# Fitting a nanobody to the strands of NusG

How can a binder cover exposed aromatic and aliphatic side chains while satisfying the charges and backbone groups beside them? This is the problem posed by a site formed largely of β-strands on NusG, a bacterial transcription antitermination protein. All structures and binding effects here are computed, not measured.

Target sequence: MEKSWYVVHTYSGYENKVKTNLEKRVETMGMTDKIFRILVPMEEETEVKNGQKKTAMKKVFPGYVLAEMVMTDDSWYVVRNTPGVTGFVGSTAPIKTDSAAS

Starting nanobody: QVQLVESGGGLVQAGGSLRLSCAASGRTSSLIAMGWFRQAPGKEREFVAVVVLSSGGTDYAHSVKGRFTISRDNAKNTVYLQMNSLKPEDTAVYYCAVVDPSRPYAGYAYWGQGTQVTVSS

Co-folded model of the target and the binder:
Amino acid sequence: MEKSWYVVHTYSGYENKVKTNLEKRVETMGMTDKIFRILVPMEEETEVKNGQKKTAMKKVFPGYVLAEMVMTDDSWYVVRNTPGVTGFVGSTAPIKTDSAAS
Amino acid sequence: QVQLVESGGGLVQAGGSLRLSCAASGRTSSLIAMGWFRQAPGKEREFVAVVVLSSGGTDYAHSVKGRFTISRDNAKNTVYLQMNSLKPEDTAVYYCAVVDPSRPYAGYAYWGQGTQVTVSS
Repeated sequence: MEKSWYVVHTYSGYENKVKTNLEKRVETMGMTDKIFRILVPMEEETEVKNGQKKTAMKKVFPGYVLAEMVMTDDSWYVVRNTPGVTGFVGSTAPIKTDSAAS
Repeated sequence: QVQLVESGGGLVQAGGSLRLSCAASGRTSSLIAMGWFRQAPGKEREFVAVVVLSSGGTDYAHSVKGRFTISRDNAKNTVYLQMNSLKPEDTAVYYCAVVDPSRPYAGYAYWGQGTQVTVSS
């Protein structure tokens, strides 16, 4: 089994909700040995307002979430059926998982 | 540190083509994805295309699918955006971005300075 990073498409604005829901589903559906980290890509944005410097976190990839996981039929299904997920990047079908290539 | 340099922008007539490049340098070994975004005057920055570096998987905004192709050079940390059948509404500053998951929050992104694409009718 090979752990890797995948890019998951979501409805724009749903990224944090997907992260929270998927983290709960990983625990409740017994996927802690397959799905490890869920990230919403962010950047610091500095702006000057009234002469004061302010720092805020801004989403880099609106509509995307990153998942560190072992791809199996079950782990794919858990992610794909999380509310707000529209699919994995690079396919409208399940990503090919284990093979002789790795 | 990762630094990004975009190039290939310019003025082109509708129906024409351009190829944008984004070269990444510095600490690039942990990058997992590279993508293109664009921002027209008075509009929010919008997603254009992404490639996952490990698998080669790609995705596109609906407005560009079939006309734009993202690709990468495996020997270099460089991605390309081939833009065909350009329309005036493609006029924008195009930004390259990368995702580095080595940070515990957010997987800090790095952006280039942008390259202007202008499509005249």

Numbering runs sequentially along each chain, without an antibody scheme. At the start, the binder's framework residues Phe37, Phe47 and Trp111 cover target Val60, Phe61 and Tyr64, and its Arg45 forms a salt bridge with target Glu43. Its binding loops, CDR1 to CDR3, reach across the neighbouring surface.

Each step modifies the incumbent, the best design so far, and substitutions carry forward only when they improve on it. Substituted residues always belong to the binder, and the partners they touch to the target.

## Step 1: D59R + A106L

Q: Asp59 in CDR2 hydrogen-bonds to target Tyr64 and touches Val89, while Ala106 in CDR3 rests on Met42. What happens with arginine and leucine?

A: The predicted effect is negative. No reliable pose emerges, so any explanation is tentative, but a long, positive side chain may be a poor replacement for the carboxylate beside Tyr64.

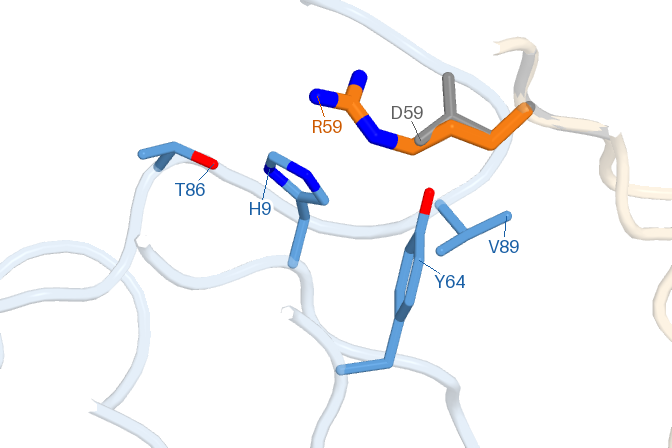
D59R overlaid on the earlier pose near target His9, Tyr64, Thr86 and Val89, with the old side chain gray, the new orange and the target blue. Throughout, dashed lines are the polar contacts of just the one model drawn; only those that persist from model to model count as bonds in the text.

## Step 2: V52F + G107R

Q: Val52 in CDR2 contacts target Val7 and Val89, and Gly107 in CDR3 grazes Pro41 and Met42. How do larger residues fare?

A: The predicted effect is neutral. Phe52 lies against Val7, Tyr64 and Leu66, while Arg107 only brushes Met42 and Glu44. Binder Phe47 moves from target Tyr64 to Phe61, suggesting that packing is mostly redistributed.

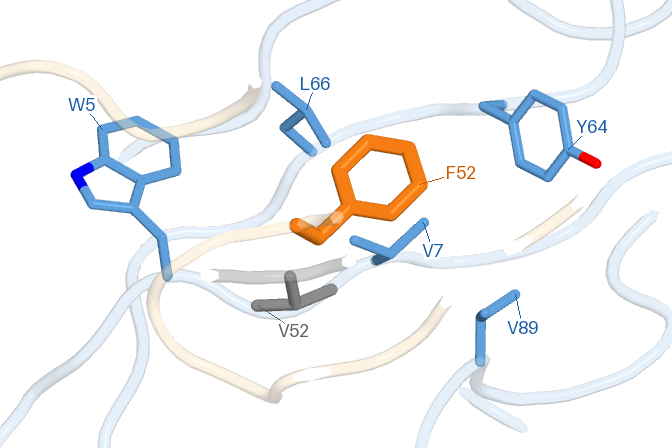
V52F with target Trp5, Val7, Tyr64, Leu66 and Val89.

## Step 3: T58W + P101K

Q: Thr58 in CDR2 skims target Val89 and Gly90, and Pro101 in CDR3 sits against Trp5. What do tryptophan and lysine bring?

A: They have a negative predicted effect. The model cannot place this variant with confidence, leaving the cause unresolved.

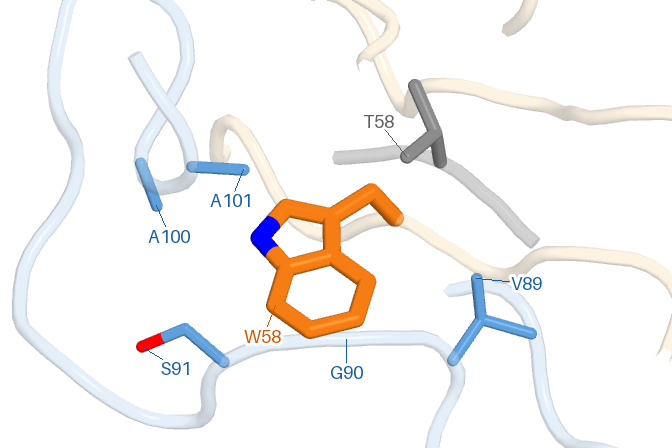
T58W near target Val89, Gly90 and Ser91.

## Step 4: I32Y + P104A

Q: Ile32 in CDR1 nestles against target Trp5 and Leu66, whereas Pro104 in CDR3 has no steady partner. What follows from tyrosine and alanine?

A: The effect is predicted to be negative, and the pose is uncertain. Tyrosine may be too bulky here, or removing proline may loosen CDR3.

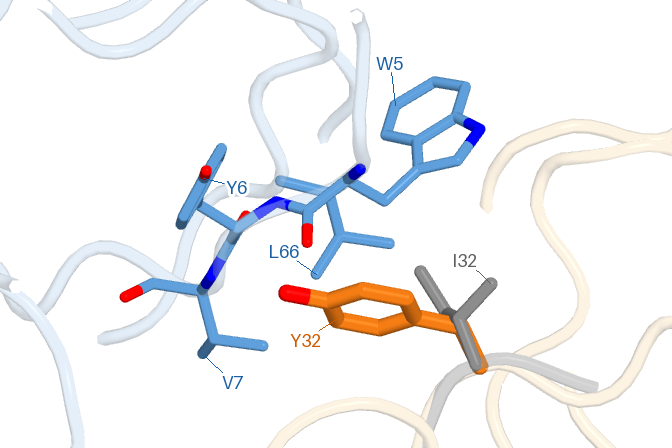
I32Y overlaid on the earlier pose, with target Trp5, Tyr6, Val7 and Leu66.

## Step 5: V50F + A106Y

Q: Val50 in CDR2 touches target Phe61, and Ala106 touches Met42. What if both become aromatic?

A: The predicted effect is positive, and this design becomes the incumbent. Phe50 spans Val7, Phe61 and Tyr64, while Tyr106 covers Met42 and Met57. Binder Ala109 also gains a backbone-to-backbone hydrogen bond with target Met42. Both rings plausibly bury nonpolar surface beyond the reach of smaller residues, though their contributions cannot be separated.

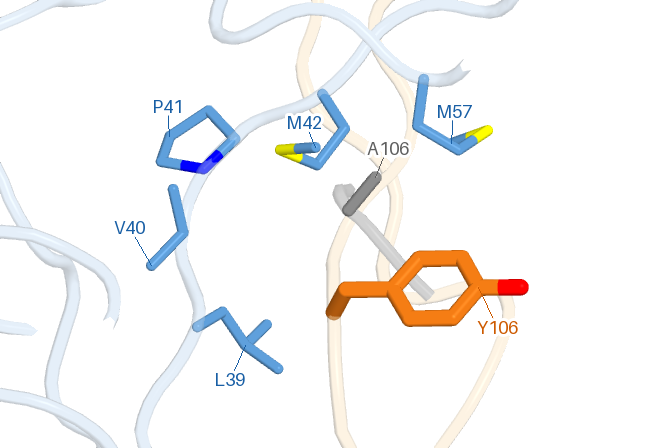
A106Y with target Pro41, Met42 and Met57.

## Step 6: I32Y + P104E

Q: Ile32 still contacts target Trp5 and Leu66, and Pro104 now grazes Arg37 and Leu39. How does tyrosine fare when paired with glutamate?

A: Again the predicted effect is negative, with no dependable pose. Tyr32 is a shared suspect, but both variants carrying it also remove Pro104.

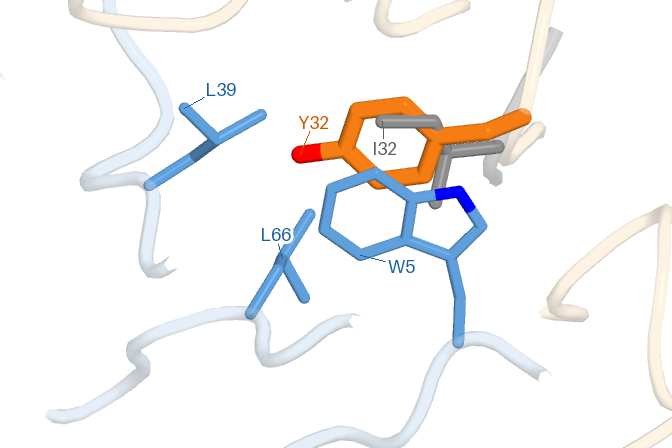
I32Y beside target Trp5, Leu39 and Leu66.

## Step 7: Y105R + Y108V

Q: In CDR3, Tyr105 lightly touches target Lys19, Ile38 and Leu39, while Tyr108 leans on and hydrogen-bonds to Glu44. What does replacing both rings do?

A: The predicted effect is roughly neutral. Arg105 finds no steady partner and Val108 just reaches Met42. The pose shifts, and the contacts do not explain why losing the Glu44 bond costs so little.

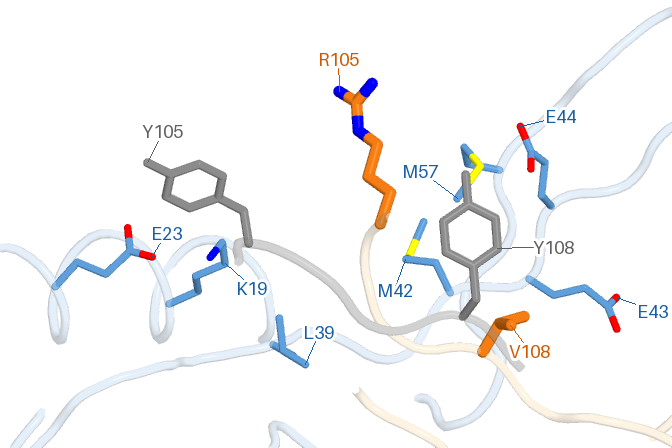
Y105R + Y108V with target Lys19, Leu39, Met42 and Glu44.

## Step 8: L31N + G57I

Q: Leu31 in CDR1 makes no lasting contact, and Gly57 in CDR2 scarcely meets target Val89. What comes of asparagine and isoleucine?

A: A strongly positive predicted effect makes this the incumbent. Ile57 settles against Tyr6 and Val89, and binder Ser54 gains a hydrogen bond to target Ser4, although some packing elsewhere is lost. Asn31 remains without a partner. New hydrophobic burial by Ile57 is the likelier explanation, but it is not tested alone.

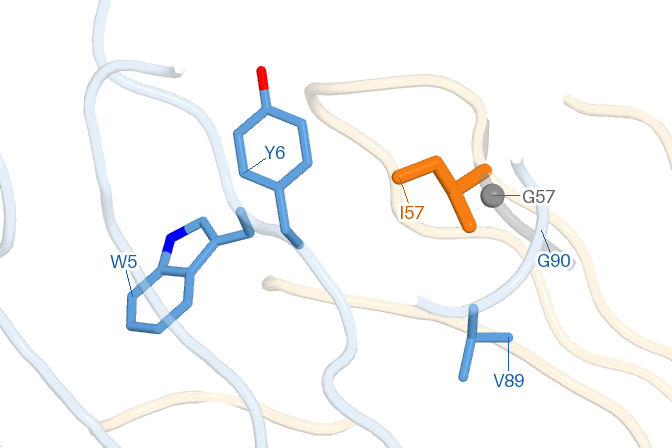
G57I with target Trp5, Tyr6, Val89 and Gly90.

## Step 9: F50I + Y108F

Q: Phe50 contacts target Val7, Phe61 and Tyr64. Tyr108 lies along Glu43, Glu44 and Met57, hydrogen-bonding to Glu44. What if one loses its ring and the other its hydroxyl?

A: The predicted effect is strongly negative. Ile50 retains only Phe61, and Phe108 merely brushes Met42. Since Tyr108 is replaced without evident cost in step 7, reduced packing at position 50 may matter more, though that earlier variant adopts a shifted pose.

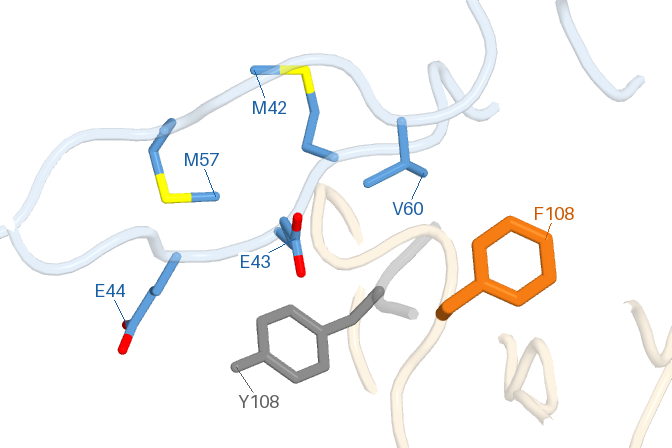
Y108F with target Met42, Glu43, Glu44 and Met57.

## Step 10: D59G + Y106R

Q: Asp59 bonds to target Tyr64 and touches Val89, while Tyr106 covers Met42 and Met57. How do glycine and arginine compare?

A: Their predicted effect is strongly negative. Gly59 loses contact, and Arg106 only skims the methionines, Glu43 and Glu44. Binder Ser54 and Ser55 also lose hydrogen bonds to the target's Trp5 backbone. A positive charge near the glutamates apparently cannot make up for these losses.

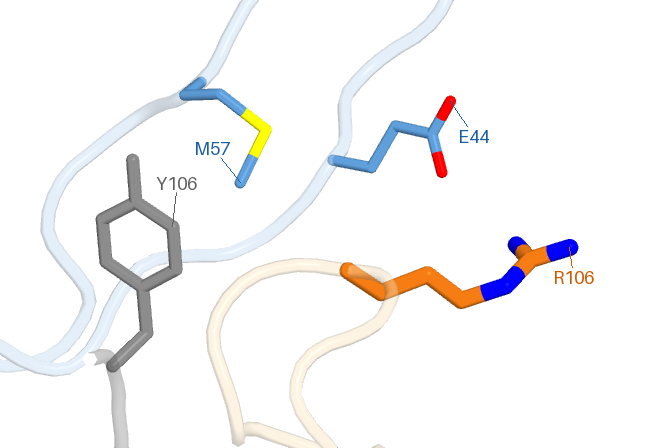
Y106R near target Glu44 and Met57, with the old binder overlaid on the new pose.

## Step 11: S55N + P101A

Q: Ser55 in CDR2 hydrogen-bonds to the backbone of target Trp5, and Pro101 now rests on Arg37. What changes with asparagine and alanine?

A: The predicted effect is positive, giving a new incumbent. Asn55 keeps the Trp5 bond and adds one to Ser4. Ala101 touches Trp5, and the backbones of binder Ala101 and Arg103 both bond to target Arg37. The amide's longer reach may help, as may freeing the loop from proline's ring.

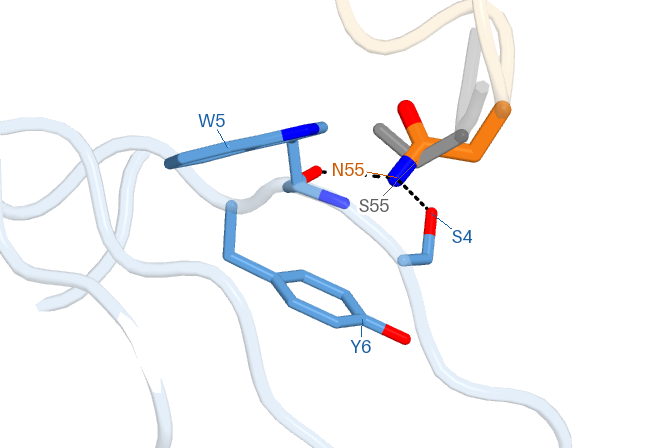
S55N with target Ser4, Trp5 and Tyr6.

## Step 12: I32V + V99T

Q: Ile32 contacts target Trp5 and Leu66, and Val99 in CDR3 contacts Pro41 and Leu66. Do conservative substitutions register?

A: They do, with a negative predicted effect. Val32 keeps both partners, but Thr99 loses Pro41. The shorter valine may fill its space less well, and threonine brings a hydroxyl into nonpolar surroundings.

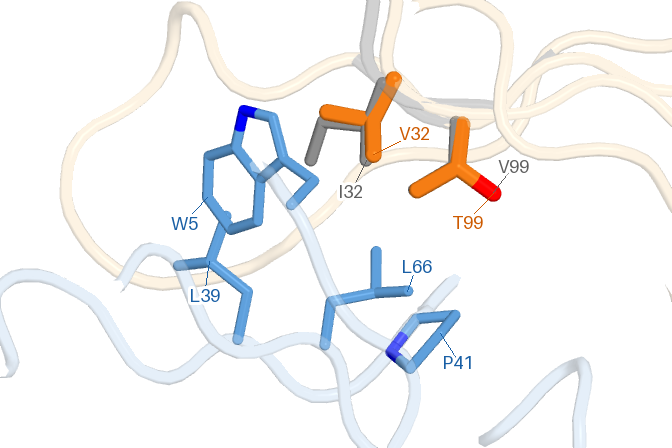
I32V + V99T with target Trp5, Leu39, Pro41 and Leu66.

## Step 13: N55D + A109G

Q: Asn55 bonds to target Ser4 and the Trp5 backbone. Ala109 in CDR3 pairs with the Met42 backbone and touches Val60. What do aspartate and glycine do?

A: The effect is predicted to be strongly negative. Asp55 has no steady contact, perhaps because its side chain cannot donate a hydrogen bond. Gly109 keeps the backbone bond but lacks a methyl group for Val60. Binder Val52 and Ile57 also let go of target Trp5 and Tyr6, respectively.

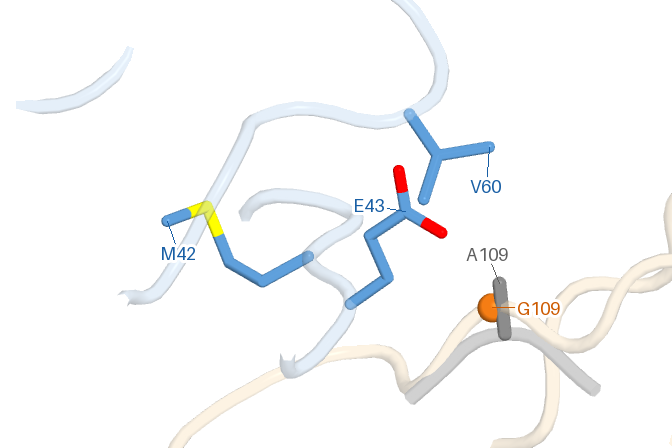
A109G with target Met42, Glu43 and Val60.

## Step 14: T58H + G107I

Q: Thr58 grazes target Val89, while Gly107 now makes backbone-to-backbone hydrogen bonds with Val40 and Met42. What happens when both grow?

A: The predicted effect is strongly negative, despite new contacts. His58 touches and hydrogen-bonds to Ser91, Thr92 and Ala93. Ile107 meets Leu39, Pro41 and Leu66 but loses the backbone pairing, which may be worth more than the added packing.

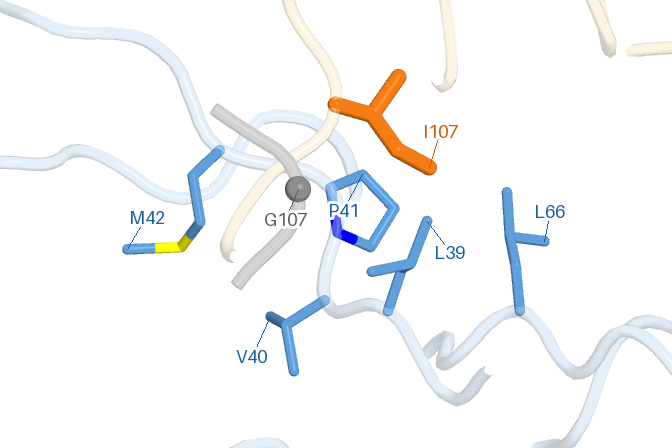
G107I with target Leu39, Val40, Pro41, Met42 and Leu66.

## Step 15: A101P + A109V

Q: Ala101 touches target Trp5 and bonds to Arg37, and Ala109 engages Met42 and Val60. How do proline and valine perform?

A: On balance, the predicted effect is neutral. Val109 keeps the Met42 backbone bond and contacts Pro41, Met42 and Val60. Pro101 only brushes Arg37 and Leu39, and binder Arg103 loses its bond to target Arg37. Gains and losses may cancel.

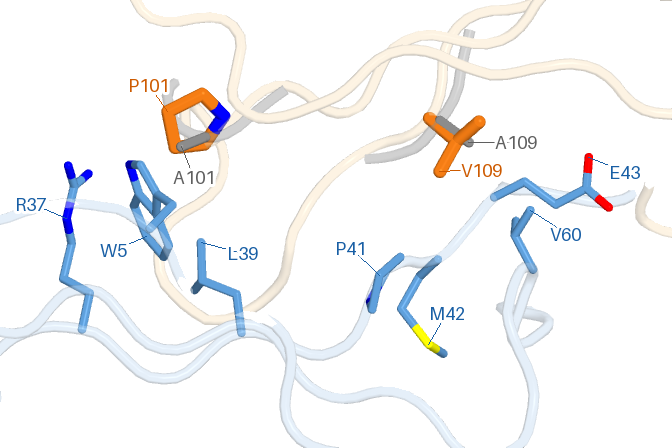
A101P + A109V with target Trp5, Arg37, Pro41, Met42 and Val60.

## Step 16: I32L + V52M

Q: Ile32 lies against target Trp5 and Leu66, and Val52 against Trp5. What does reshaping these hydrophobic residues do?

A: It has a negative predicted effect. Met52 reaches Trp5, Val7 and Leu66, but Leu32 loses Leu66 and binder Ala101 loses target Trp5. Isoleucine's particular branching may suit this patch.

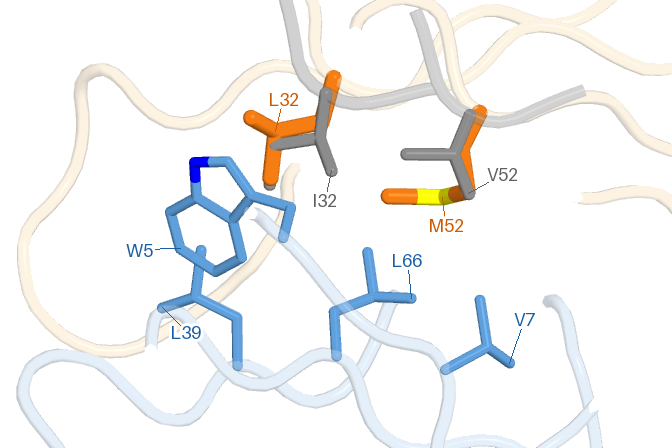
I32L + V52M with target Trp5, Val7, Leu39 and Leu66.

## Step 17: I57L + G107W

Q: Ile57 contacts target Tyr6 and Val89, and Gly107 pairs with the Val40 and Met42 backbones. What results from leucine and tryptophan?

A: The predicted effect is strongly negative. Leu57 trades Tyr6 for Gly90, and Trp107 rests on Leu39 and Pro41 without the backbone bonds. Binder Tyr106 also loses target Met42. Bulk at 107 probably disrupts the close pairing; arginine's tolerance in step 2 comes before that pairing has formed.

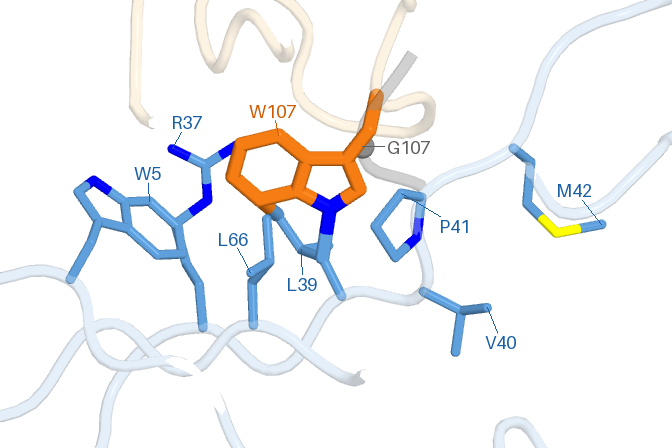
G107W with target Leu39, Val40, Pro41 and Met42.

## Step 18: A101L + Y105P

Q: Ala101 engages target Trp5 and Arg37, while Tyr105 skims Lys19 and Leu39. How do leucine and proline fare?

A: Their predicted effect is negative. Leu101 contacts Trp5, Arg37 and Leu39, and Pro105 grazes Leu39. However, binder residues 101 and 103 lose their backbone bonds to target Arg37, and Gly107 its bond to Val40. Either substitution could be distorting the loop.

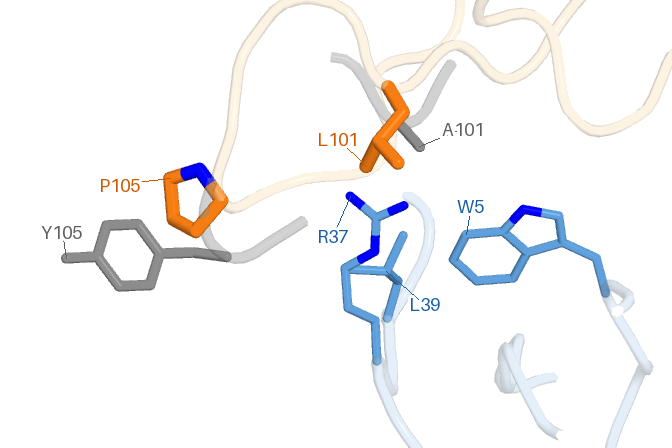
A101L + Y105P with target Trp5, Arg37 and Leu39.

## The resulting design

The best design is the incumbent from step 11, carrying L31N + V50F + S55N + G57I + P101A + A106Y. Relative to the start, the predicted effect is strongly positive, and the interface is modelled with confidence.

Final sequence: QVQLVESGGGLVQAGGSLRLSCAASGRTSSNIAMGWFRQAPGKEREFVAFVVLSNGITDYAHSVKGRFTISRDNAKNTVYLQMNSLKPEDTAVYYCAVVDASRPYYGYAYWGQGTQVTVSS

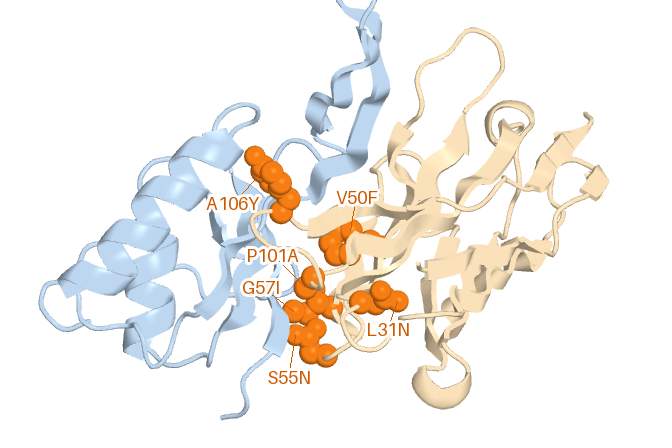
The final complex, with the target pale blue, the binder pale orange and side chains that differ from the start as orange spheres.

## What this target wants

Because substitutions come in pairs, preferences at single positions are inferences. The predictions favor a closely fitted hydrophobic centre: an aromatic ring at binder position 50 over target Val7, Phe61 and Tyr64, another at 106 over Met42 and Met57, and β-branched nonpolar residues at binder positions 32, 57 and 99. The framework's Phe37, Phe47, Trp111 and Arg45 complete this surface.

Around it, they favor hydrogen bonds from binder Ser54 and Asn55 to target Ser4 and Trp5, and from binder Asp59 to target Tyr64. In CDR3, they favor glycine at 107, a small residue at 101 and alanine or valine at 109, which appear to let the backbone lie close to the target strand.

The predictions argue against bulk at binder position 107 once its backbone is paired, replacing Ile32 or Asp59, and placing charge at 55 or 106. Extra side-chain contact appears a poor trade when it costs backbone hydrogen bonds.